Interviewer: Which surface of the target, the flagellar secretion chaperone FliS from Nitrospirota, does this minibinder cover?

The target sequence is: MDITQYKKTVLVTTDRVQIVYMLYEGALNHLKIARKKIENGDMISKGQHFSKATLIISELSNVLDMEKGGEISRNLRSLYEYVLQRLLYANLNNDIKAIEDSERVIETLKSGWKEMMEGIKQKQPDNRVRVGA

The starting binder is: SNEEKKQELISVQQKVIKTQNKMPKAEADGDFEKLDKLDKKADKLLKKLAKAIKEYFKDNPYFVI

The two are predicted to dock like this:
Amino acid sequence: MDITQYKKTVLVTTDRVQIVYMLYEGALNHLKIARKKIENGDMISKGQHFSKATLIISELSNVLDMEKGGEISRNLRSLYEYVLQRLLYANLNNDIKAIEDSERVIETLKSGWKEMMEGIKQKQPDNRVRVGA
Amino acid sequence: SNEEKKQELISVQQKVIKTQNKMPKAEADGDFEKLDKLDKKADKLLKKLAKAIKEYFKDNPYFVI
Repeated sequence: MDITQYKKTVLVTTDRVQIVYMLYEGALNHLKIARKKIENGDMISKGQHFSKATLIISELSNVLDMEKGGEISRNLRSLYEYVLQRLLYANLNNDIKAIEDSERVIETLKSGWKEMMEGIKQKQPDNRVRVGA
Repeated sequence: SNEEKKQELISVQQKVIKTQNKMPKAEADGDFEKLDKLDKKADKLLKKLAKAIKEYFKDNPYFVI
């Protein structure tokens, strides 16, 4: 493996962890807004926010690395499929419980990614005294 | 060990999925007692999942994506 290609792969992986964390936050924010829109009777805006949360989770499922992740990634895809099914049900029925079901899974995954992201920042080369260059 | 943390993560993932897969039938049947038990079980398993994710990815930050 080329040293330059290895460094590029590490940097891309670190950026992806941060992006995934931000995507979890975005999905949760859309669901928070969708819940408020149900309460206010704004069904058009509610549907728009459910659609955006759904697109985020669908994209996360689609970009999973099945070769590197193996069974962990296959199981994670199953968790995303559960969330997608609950979001569809919630949107069709204005069901707050189904929103909460989806949020519990997303929050669980986000919390694990937050801890991983903080661990990477502590071990990143730019956190070392890497002077001179 | 790293293999033990991996197997724990896989095991907890599968337990969450199995619990979740039982919910649609209980919901369709209107069995709210079973749904409540499944919800409580899922809550406990999701807490274990968060811990298992942290433990495994502490040393393996690059495998999820």

Designer: A mostly helical face, with hydrophobic patches among charged side chains. The binder lays two helices and a C-terminal loop against it. Nothing here is measured: every structure and every effect on binding is a computed prediction.

Interviewer: Each step compares a binder mutation with the incumbent, the best design so far. How would you classify V16I?

Designer: As affinity-reducing, in the prediction. Valine and isoleucine at this first-helix position both rest against the target's L79, but the binder's I53 loses its contact with the target's L109. The extra bulk may shift how the helices sit. The starting design stays.

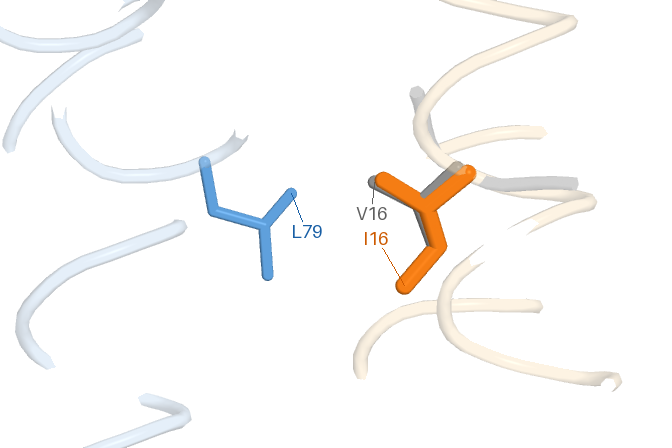
V16I beside the target's L79, with the old side chain in gray, the new one in orange and target residues in blue. Throughout, dashed lines are the polar contacts of just the one model drawn; the text follows the consensus of the predictions, so the two can differ.

Interviewer: Is K58I expected to increase affinity?

Designer: Yes, an increase is expected, and this becomes the incumbent. The lysine, late in the second helix, only grazes the target's K123. Isoleucine settles against both G119 and K123, and the binder's I53 gains contact with the target's W113. A nonpolar group probably suits the surface of a glycine and a lysine's hydrocarbon stem better than another positive charge does.

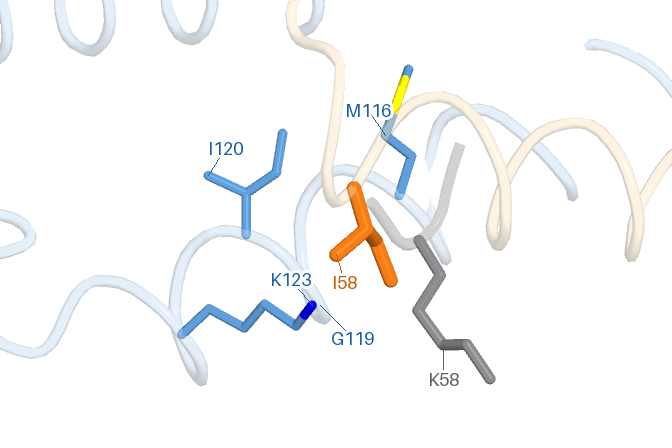
K58I with the target's M116, G119, I120 and K123.

Interviewer: Does D43E do anything to binding?

Designer: Not really; it is predicted to be neutral, so D43 stays. In this comparison the second-helix aspartate just brushes the target's R104. The longer glutamate lies against it, with no evident benefit.

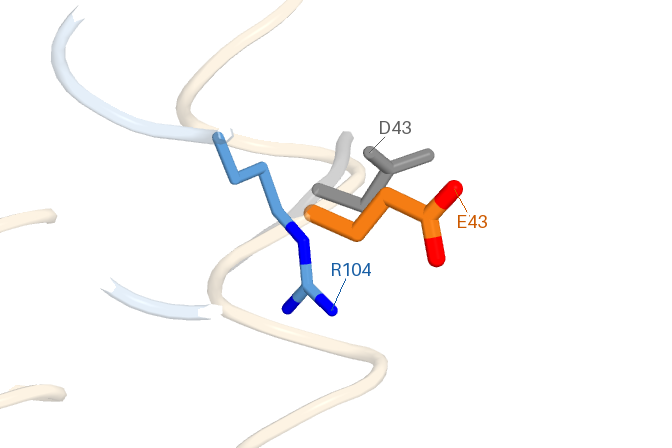
D43E with the target's R104.

Interviewer: What is the expected affinity change for K54F?

Designer: A large decrease, so K54 stays. This second-helix lysine lies against the target's E115, while phenylalanine touches both E115 and M116. Trading a positive charge for a bulky ring beside an acidic residue plausibly costs more than the added contact returns.

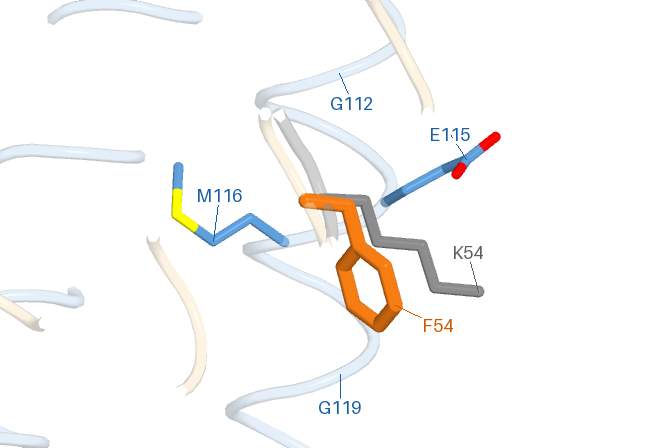
K54F with the target's G112, E115, M116 and G119.

Interviewer: Can the L9F variant out-bind the incumbent?

Designer: No, it is predicted to fall short and is dropped. Both side chains reach from the first helix to the target's I72, so the contacts don't explain the loss. The rigid ring may simply fit less well.

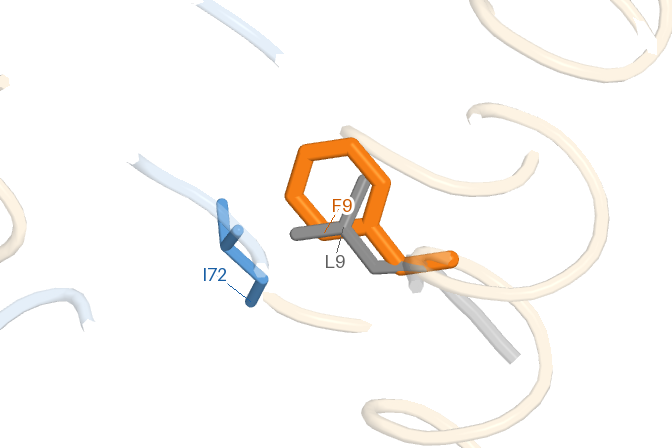
L9F with the target's I72.

Interviewer: Is D59I affinity-enhancing, affinity-reducing or neutral?

Designer: Affinity-reducing, as modelled, so D59 stays. At the end of the second helix, the aspartate forms a salt bridge with the target's K123. Isoleucine finds no lasting partner, and the binder's neighbouring I58 loses its hold on the target's G119 and K123. The bridge seems to keep this end of the helix in place.

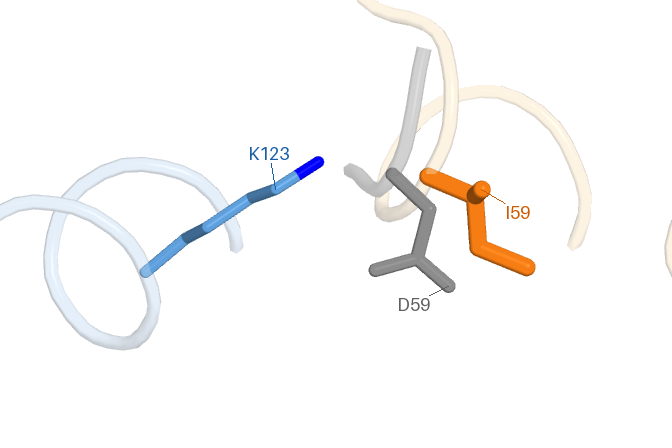
D59I with the target's K123.

Interviewer: Should we expect I65M to raise affinity?

Designer: No change is expected, and I65 stays. At the tip of the loop, either residue makes a backbone hydrogen bond to the target's R16 and touches its V20. Methionine also reaches the target's V63, apparently to no advantage.

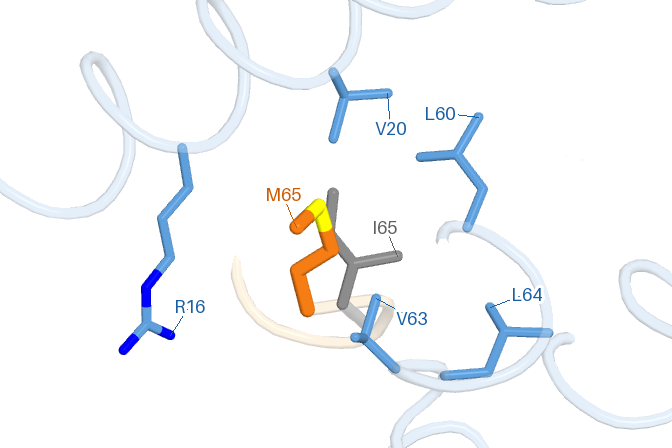
I65M with the target's R16, V20, L60, V63 and L64.

Interviewer: Does P24L affect binding at all?

Designer: Yes, it is predicted to strengthen it, and it joins K58I in the incumbent. The proline has no persistent contact with the target, whereas leucine nestles against the target's Y82 and R86. Proline also lacks the backbone NH that a helix uses for hydrogen bonding, so the gain could reflect a more regular first helix, the new packing, or both.

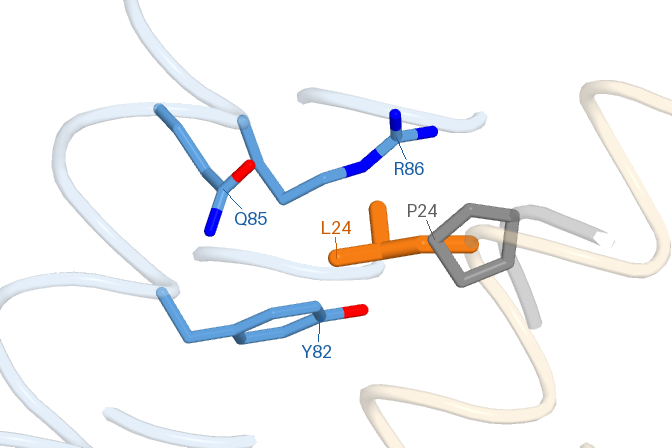
P24L with the target's Y82, Q85 and R86.

Interviewer: What change in affinity is predicted for F63A?

Designer: An increase, so it is carried forward too. This loop position keeps its backbone-to-backbone hydrogen bond with the target's G69, and the differences lie elsewhere. The binder's Y62 gains contact with the target's V17 and a backbone hydrogen bond to its K68. The binder's K54 reaches the target's M116, while P61 in the loop leaves the target's T13. Removing the ring may let the loop settle more comfortably.

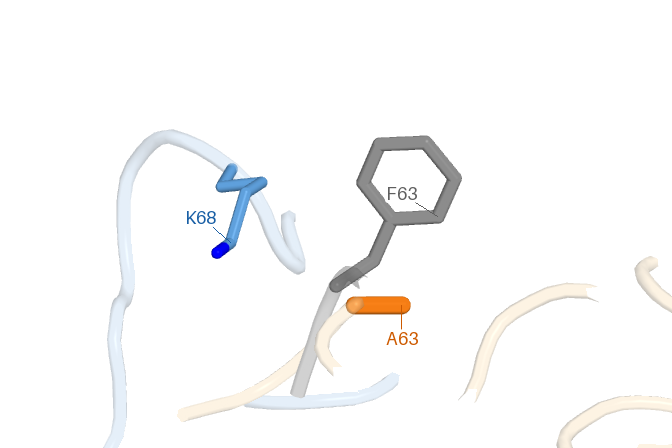
F63A with the target's K68.

Interviewer: Can E27V beat that incumbent?

Designer: No, the prediction is a tie, and E27 stays. This first-helix glutamate forms a salt bridge with the target's R86 but also sits near its acidic D95 and D101. Valine makes no stable contact, and the binder's L24 loses touch with R86. Relief from repulsion may offset those losses.

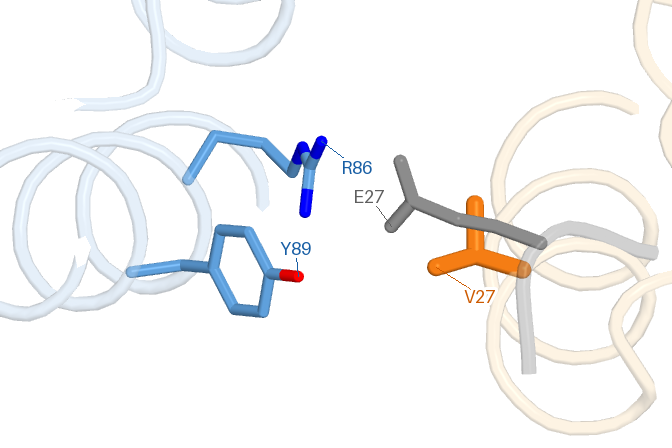
E27V with the target's R86 and Y89.

Interviewer: How would you classify Q14N?

Designer: As neutral in the prediction, so Q14 stays. Glutamine hydrogen-bonds from the first helix to the target's E71, and the shorter asparagine bonds to its N75 instead. That looks like an even exchange.

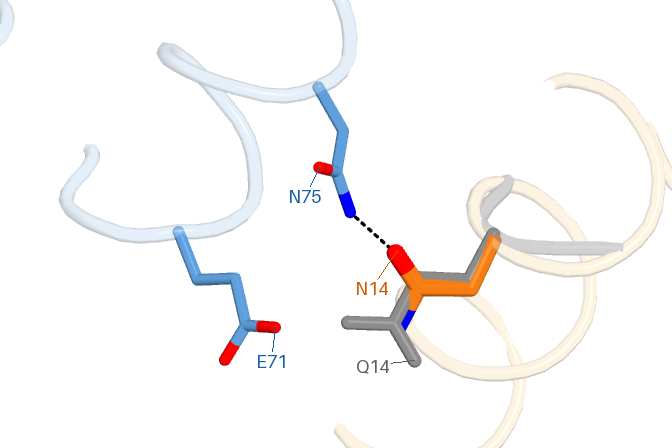
Q14N with the target's E71 and N75.

Interviewer: Is A50Q expected to increase affinity?

Designer: No, no change is expected, and A50 stays. This second-helix alanine skims the target's T108, S111 and G112. Glutamine lies against S111 and E115 and hydrogen-bonds to the latter. The cost of stripping water from a flexible polar side chain and fixing it in place may cancel the gain.

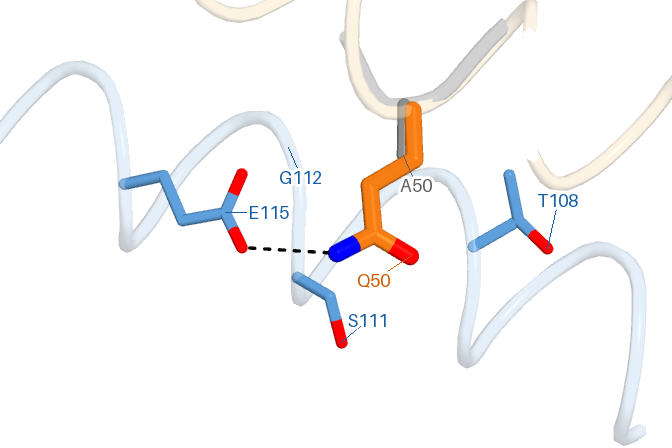
A50Q with the target's T108, S111, G112 and E115.

Interviewer: Does Q14I make any difference to binding?

Designer: Not really; it is modelled as neutral and isn't kept. The hydrogen bond to the target's E71 disappears, and isoleucine only brushes E71 and N75. This suggests the bond is worth little.

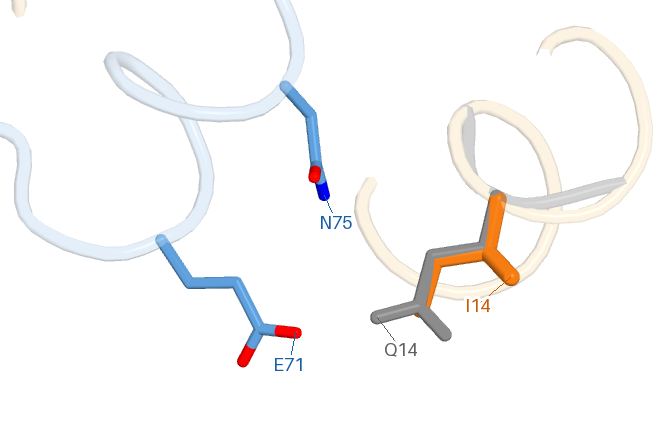
Q14I with the target's E71 and N75.

Interviewer: What is the expected affinity change for Q14E?

Designer: None to speak of, so the incumbent stands. Glutamate replaces the hydrogen bond to the target's E71 with a like charge nearby. Water may screen the repulsion, which would fit this position's tolerance of asparagine and isoleucine.

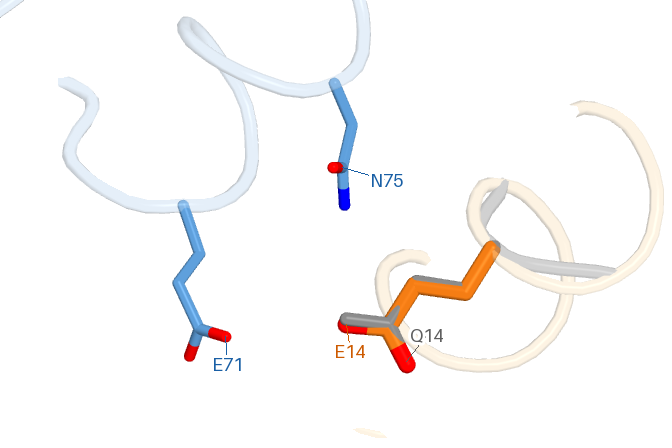
Q14E with the target's E71 and N75.

Interviewer: Can the F57M variant out-bind the incumbent?

Designer: No, it is predicted to tie, and F57 stays. From the second helix, both side chains cover the target's W113 and M116, so an aromatic ring seems unnecessary. Elsewhere, the binder's I58 picks up the target's I120, while the binder's V64 loses the target's L76.

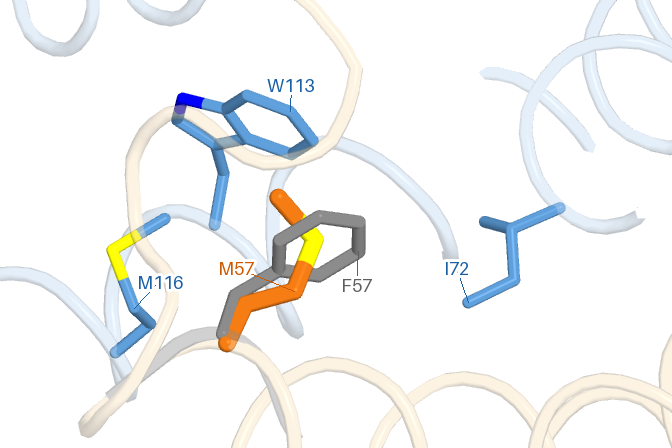
F57M with the target's I72, W113 and M116.

Interviewer: Does D43R count as enhancing, reducing or neutral?

Designer: Neutral for predicted affinity, so D43 stays. In this incumbent the aspartate forms a salt bridge with the target's R104. Arginine puts a like charge there, and the binder's D39 loses its backbone hydrogen bond to R104. The long arginine also lies against R104, which may compensate.

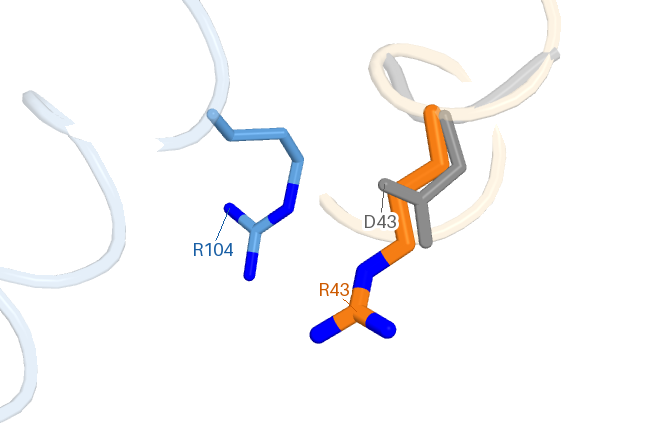
D43R with the target's R104.

Interviewer: Which design comes out best overall?

Designer: K58I/P24L/F63A, which is predicted to bind far better than the start and has a confidently modelled interface.

Its sequence is: SNEEKKQELISVQQKVIKTQNKMLKAEADGDFEKLDKLDKKADKLLKKLAKAIKEYFIDNPYAVI

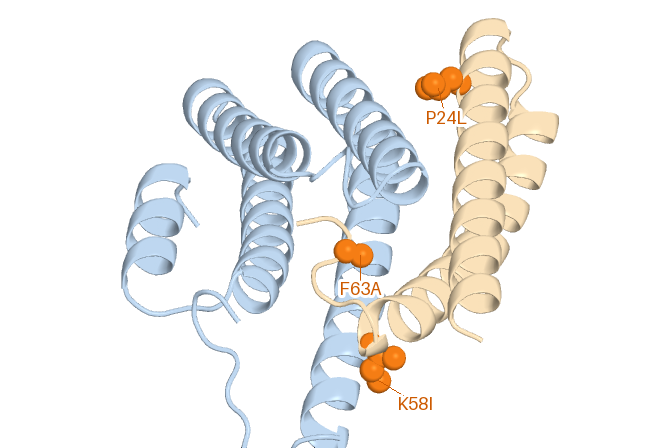
The whole final complex, with the target in pale blue, the binder in pale orange and the side chains changed by K58I/P24L/F63A as orange spheres.

Interviewer: So what does this target want from a binder?

Designer: The predictions favor well-fitted nonpolar side chains along both helices. On the first, L9 and I10 cover the target's I72, V16 and I17 its L79, and L24 its Y82 and R86. On the second, L46 and L49 meet the target's T108, I53 and F57 its W113, and I58 its G119 and K123. Methionine serves equally at binder position 57. In the loop, they favor a small residue at 63, with Y62, V64 and I65 supplying packing and backbone hydrogen bonds.

Among the binder's polar residues, they favor aspartate at 59 facing the target's K123 and lysine at 54 beside its E115. The binder's Q13 hydrogen-bonds to the target's I72 and N75, and the binder's D39 pairs with the target's K97 and R104, though no mutation tests either. Binder positions 14, 27, 43 and 50 tolerate the replacements tried, so an added contact need not improve predicted binding.

The things to avoid in the binder are proline at 24, extra bulk at 9 or 16, a nonpolar replacement for D59, and phenylalanine at 63 or, especially, at 54.